# Mutating a minibinder against a nicotinate-nucleotide adenylyltransferase

One phenylalanine stood out at this site, with four side chains of the starting binder gathered around it. It belongs to the target, a probable nicotinate-nucleotide adenylyltransferase from Bacillaceae. All structures and binding effects below were computed, and none was measured in a lab.

Target: MKKVGILGGTFDPPHIGHLLMAEEARMQMSLDEIWWMPNYLPPHKEKVSNTSNDDRLAMVNSMVGLHESFRLCDVELRRTGPSYTADTMDVLTKRYKDIQFFFIMGEDSLETLDQWHESERLKSLVSFIVIPRPGYRRPRENVSDGITVIDAPAVDISSSDIREAVAAGNMNRFLLTKEVYHVIKERRLYDDQ

Starting 63-residue minibinder: NRNSRRALRSRARLYVAGFFGTDDPRMIEVAYELLREPRFREGRGDPRAFYLSVEREYRRLYG

That phenylalanine, target F174, met binder F19, P47, R48 and Y51. Binder helix 1 also lay against the target helix carrying E23, E24 and M27.

## Step 1: R to E at position 48

Binder R48, in helix 3, rested against target F174. The predicted call for glutamate was that binding went up, making this the current lead. E48 still met F174, while binder R13 lost a hydrogen bond to target H67. These contacts did not explain the gain.

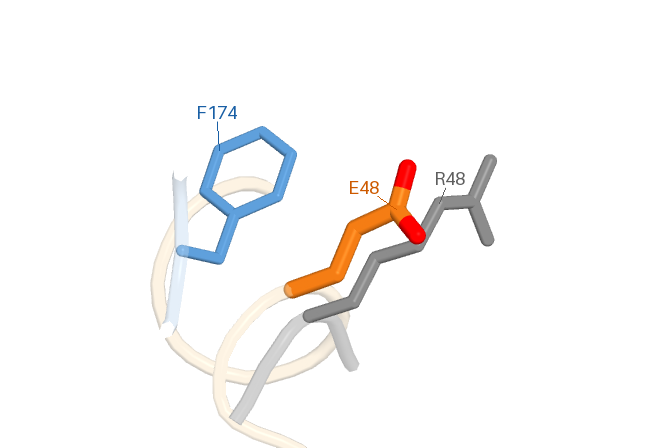
R to E at position 48 beside target F174, with the old side chain gray, the new one orange and target residues blue. In every panel, a dashed line is a polar contact in that particular model; the discussion ignores those that don't recur across predictions.

## Step 2: Y to L at position 15

Binder Y15, in helix 1, leaned on target L20. Modelling placed the leucine variant above the current lead, and it was kept. L15 only grazed L20, so the benefit may have come from removing an awkwardly bulky ring.

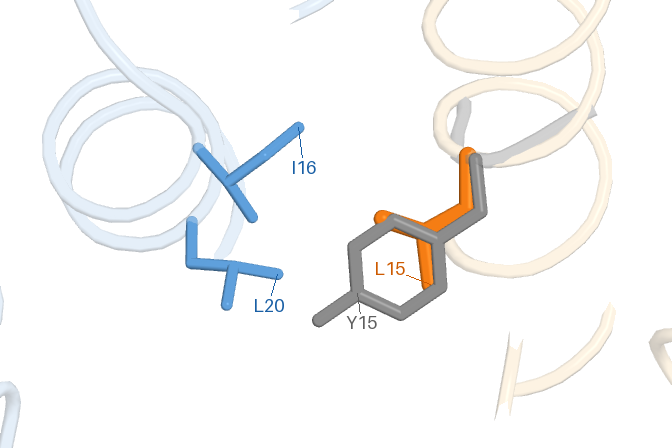
Y to L at position 15, with target I16 and L20.

## Step 3: E to L at position 48

Binder E48 lay against target F174. The leucine variant's predicted binding was far weaker than the current lead's, so glutamate stayed. No reliable bound arrangement emerged. Leucine looks like a natural partner for an aromatic ring, but this position may need a polar tip facing water.

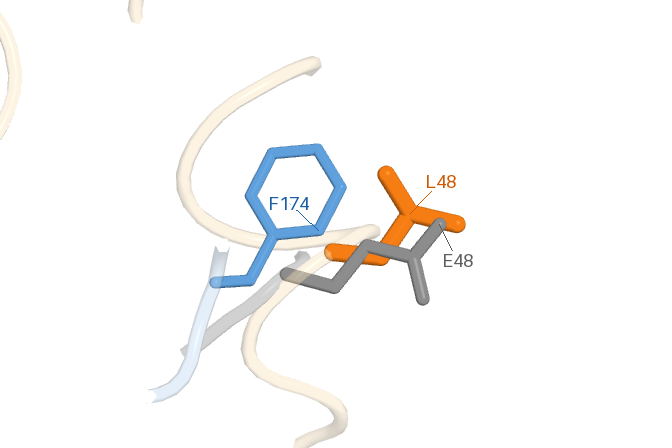
E to L at position 48, with target F174.

## Step 4: L to A at position 14

Binder L14, in helix 1, sat among target L19, E23, L66, H67 and F70. The alanine variant's computed affinity fell sharply, and it was dropped. The binder could no longer be placed with confidence, probably because a lone methyl group could not fill this largely hydrophobic pocket.

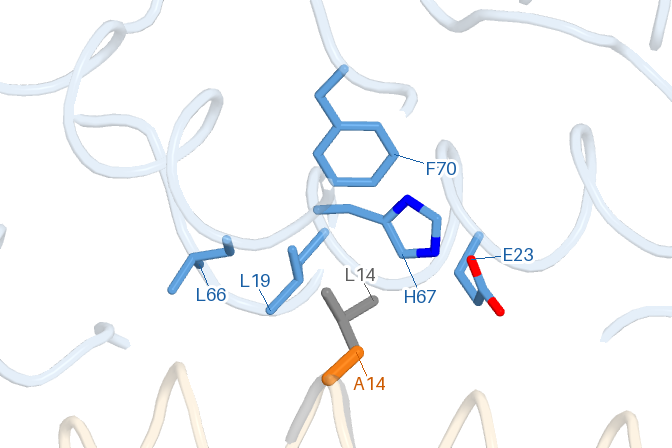
L to A at position 14, overlaid on the earlier pose, with target L19, E23, L66, H67 and F70.

## Step 5: G to F at position 45

Binder G45, in a loop, had no consistent contact with the target. For phenylalanine, the prediction was a large rise in binding, and this became the current lead.

F45 settled against target L20 and V155 and made a backbone-to-backbone hydrogen bond with target A154. Binder G43 also bonded to that backbone, binder R44 reached target P134, and binder L15 now sat firmly against target L20. The ring likely anchored the loop on a hydrophobic patch, helping the two backbones pair.

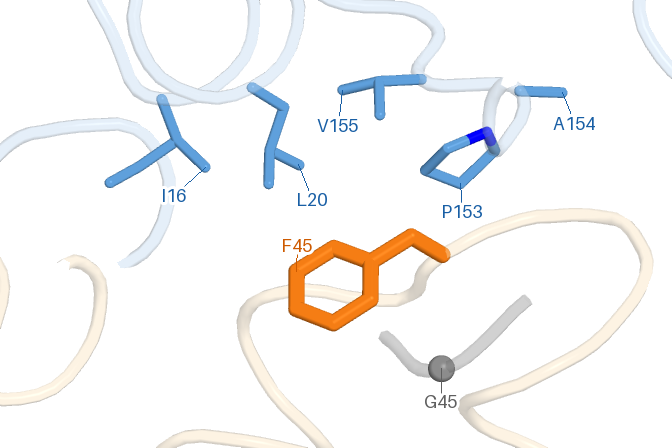
G to F at position 45, with target I16, L20, P153, A154 and V155.

## Step 6: R to K at position 11

Binder R11, in helix 1, touched target L20 and formed a salt bridge with target E24. Lysine was computed to be level with the current lead, so arginine stayed. K11 preserved both interactions, suggesting that either long, positive side chain would serve.

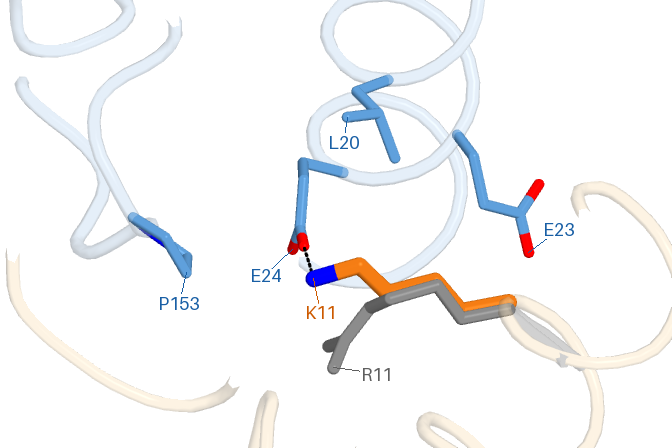
R to K at position 11, with target L20, E23, E24 and P153.

## Step 7: F to L at position 19

Binder F19, in helix 1, spanned target I16 and F174. The leucine variant's expected binding was on par with the current lead's, and it was not adopted. Binder L19 held I16 but lost F174, perhaps affordably because helix 3 also covered that ring.

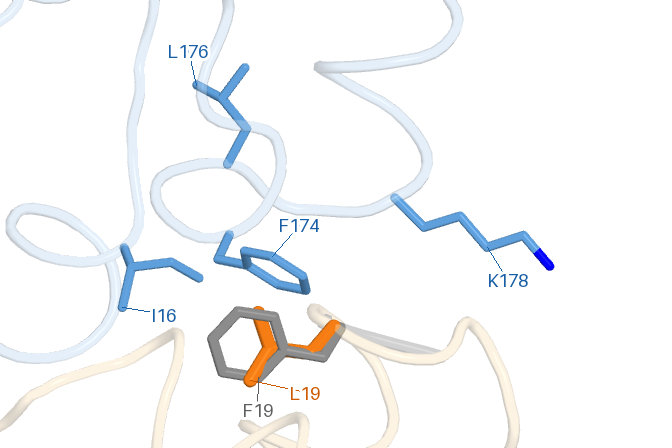
F to L at position 19, with target I16, F174, L176 and K178.

## Step 8: E to R at position 48

This mutation returned binder E48, still against target F174, to the starting residue. Predicted affinity was maintained, and the current lead kept glutamate. Arginine touched F174 too. Glutamate's earlier edge had disappeared, possibly because the sign of the charge mattered less with L15 and F45 present.

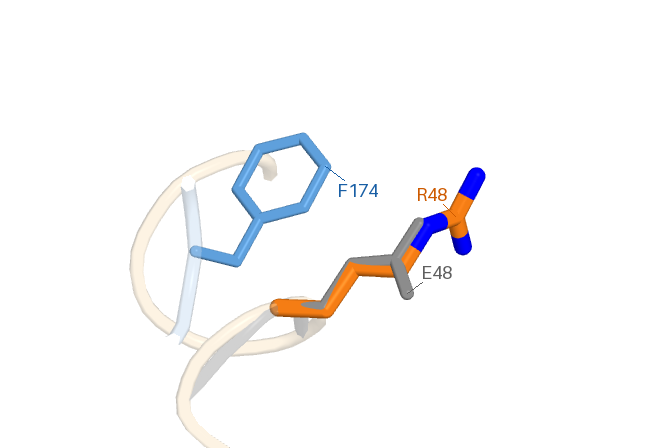
E to R at position 48, with target F174.

## Step 9: P to K at position 47

Binder P47, in helix 3, lightly brushed target I16, I157, F174 and L175. The modelled call for lysine was that binding went far down, so proline stayed. The variant had no dependable docked position. A long, charged chain probably fitted poorly among those hydrophobic residues, and proline may also have shaped the helix's beginning.

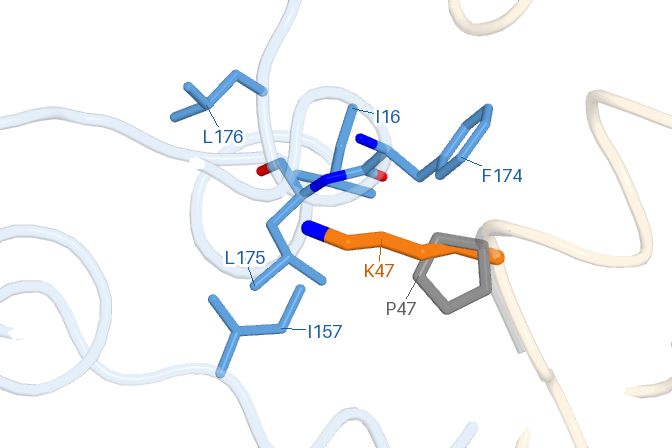
P to K at position 47, overlaid on the earlier pose, with target I16, I157, F174, L175 and L176.

## Step 10: A to I at position 17

Binder A17, in helix 1, just reached target L66. The prediction put isoleucine even with the current lead, and it was set aside. I17 made the same glancing contact, so the extra bulk apparently found nothing to fill.

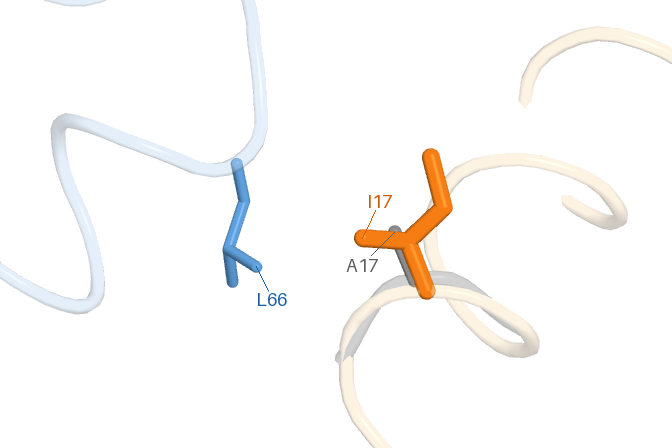
A to I at position 17, with target L66.

## Step 11: L to M at position 14

Binder L14 occupied the pocket of target L19, E23, L66, H67 and F70. With methionine, computed binding matched that of the current lead, which retained leucine.

M14 kept all those partners except L66. Binder R2 left target Q28 and moved a hydrogen bond from the backbone of target D151 to that of A152. Binder R11 gained target P153, and binder G43 lost its bond to target A154. Unlike alanine, methionine seemed large enough for the pocket.

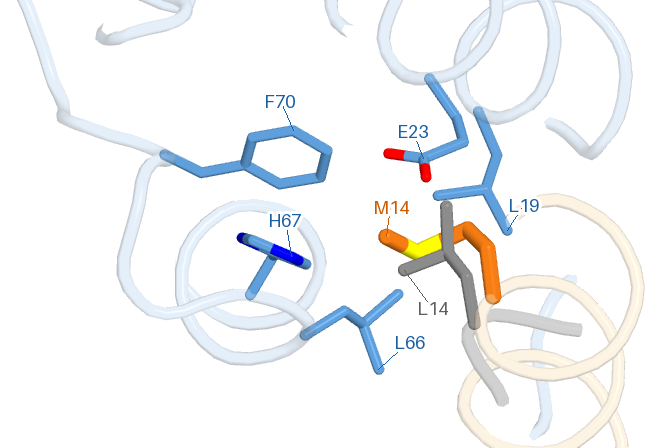
L to M at position 14, with target L19, E23, L66, H67 and F70.

## Step 12: Y to F at position 51

Binder Y51, in helix 3, pressed against target F174. The phenylalanine variant's modelled affinity held steady, and tyrosine stayed. F51 touched both F174 and target I16, while binder F19 traded I16 for target R173. The hydroxyl appeared dispensable.

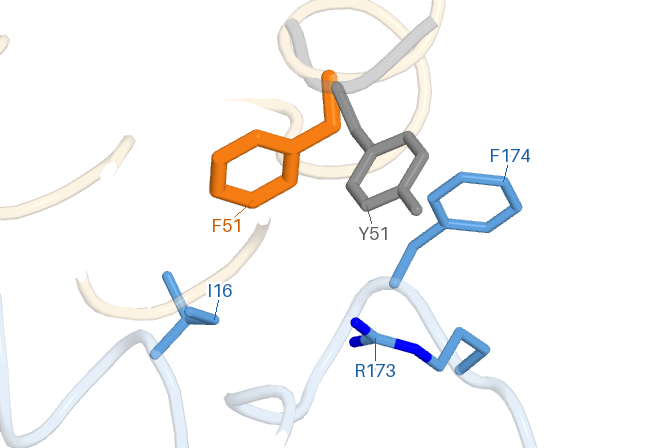
Y to F at position 51, with target I16, R173 and F174.

## Step 13: R to S at position 44

Binder R44, in the loop, rested on target P134. For serine, predicted binding was flat, leaving the current lead unchanged. S44 gave up P134 and merely skimmed target A154, suggesting that the loop depended little on this side chain.

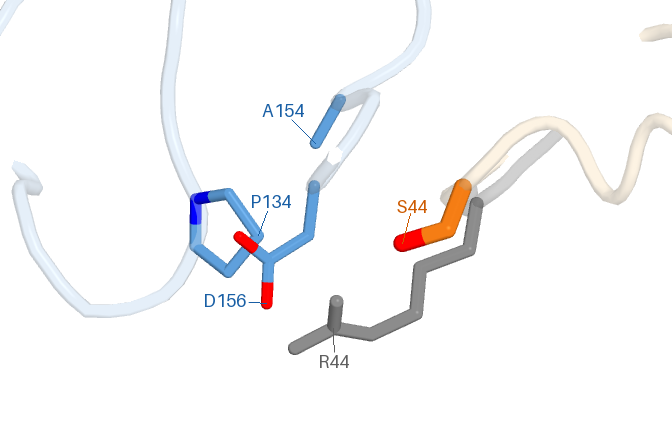
R to S at position 44, with target P134, A154 and D156.

## Step 14: R to A at position 6

Binder R6, in helix 1, lay across target M27. Modelling ranked alanine alongside the current lead, and it was not carried forward. A6 hardly reached M27, so that contact probably contributed little.

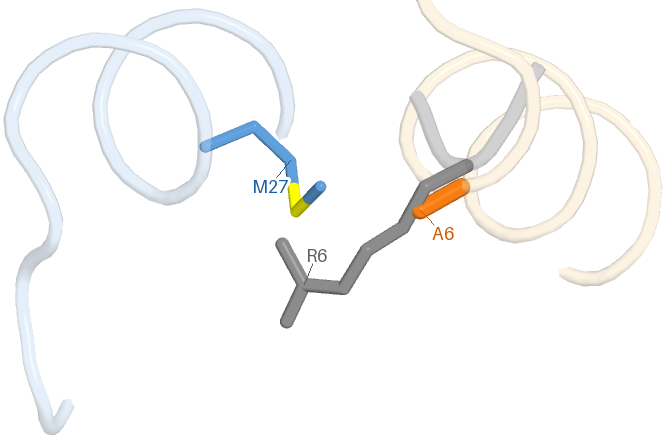
R to A at position 6, with target M27.

## Step 15: L to F at position 52

Binder L52, in helix 3, contacted target F174. The phenylalanine variant was expected to bind about as well as the current lead, so leucine stayed. F52 met the same residue, with no apparent benefit from another ring.

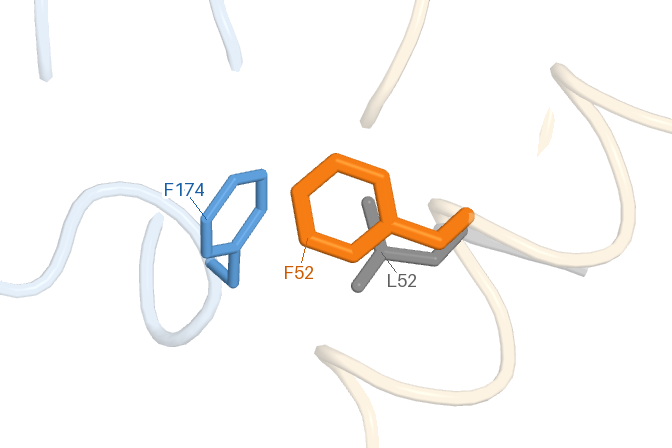
L to F at position 52, with target F174.

## The resulting design

The best design came from step 5 and carried Y to L at position 15, G to F at position 45 and R to E at position 48. Its interface was modelled confidently, and its predicted binding was far better than the start's.

Final sequence: NRNSRRALRSRARLLVAGFFGTDDPRMIEVAYELLREPRFREGRFDPEAFYLSVEREYRRLYG

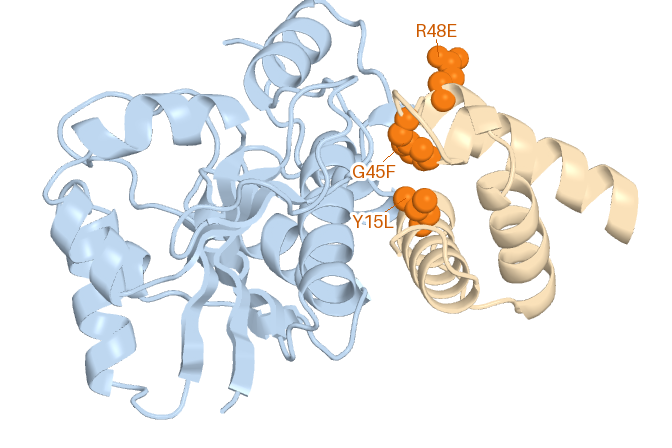
The final complex, with the target pale blue, the binder pale orange and side chains differing from the start as orange spheres.

## What this target wants

The predictions favored covering three hydrophobic areas. The pocket around target L19 and F70 took leucine or methionine at binder position 14. The patch at target L20 and V155 suited phenylalanine at binder position 45, with backbone pairing to target A154 and leucine preferred over tyrosine at binder position 15. Around target F174, the favored binder had proline at 47, glutamate or arginine at 48, an aromatic ring at 51, and leucine or phenylalanine at 19 and 52.

Either arginine or lysine at binder position 11 supplied the salt bridge to target E24, while the mutations at binder positions 6, 17 and 44 made little difference. The predictions argued strongly against alanine at 14, lysine at 47 and leucine at 48.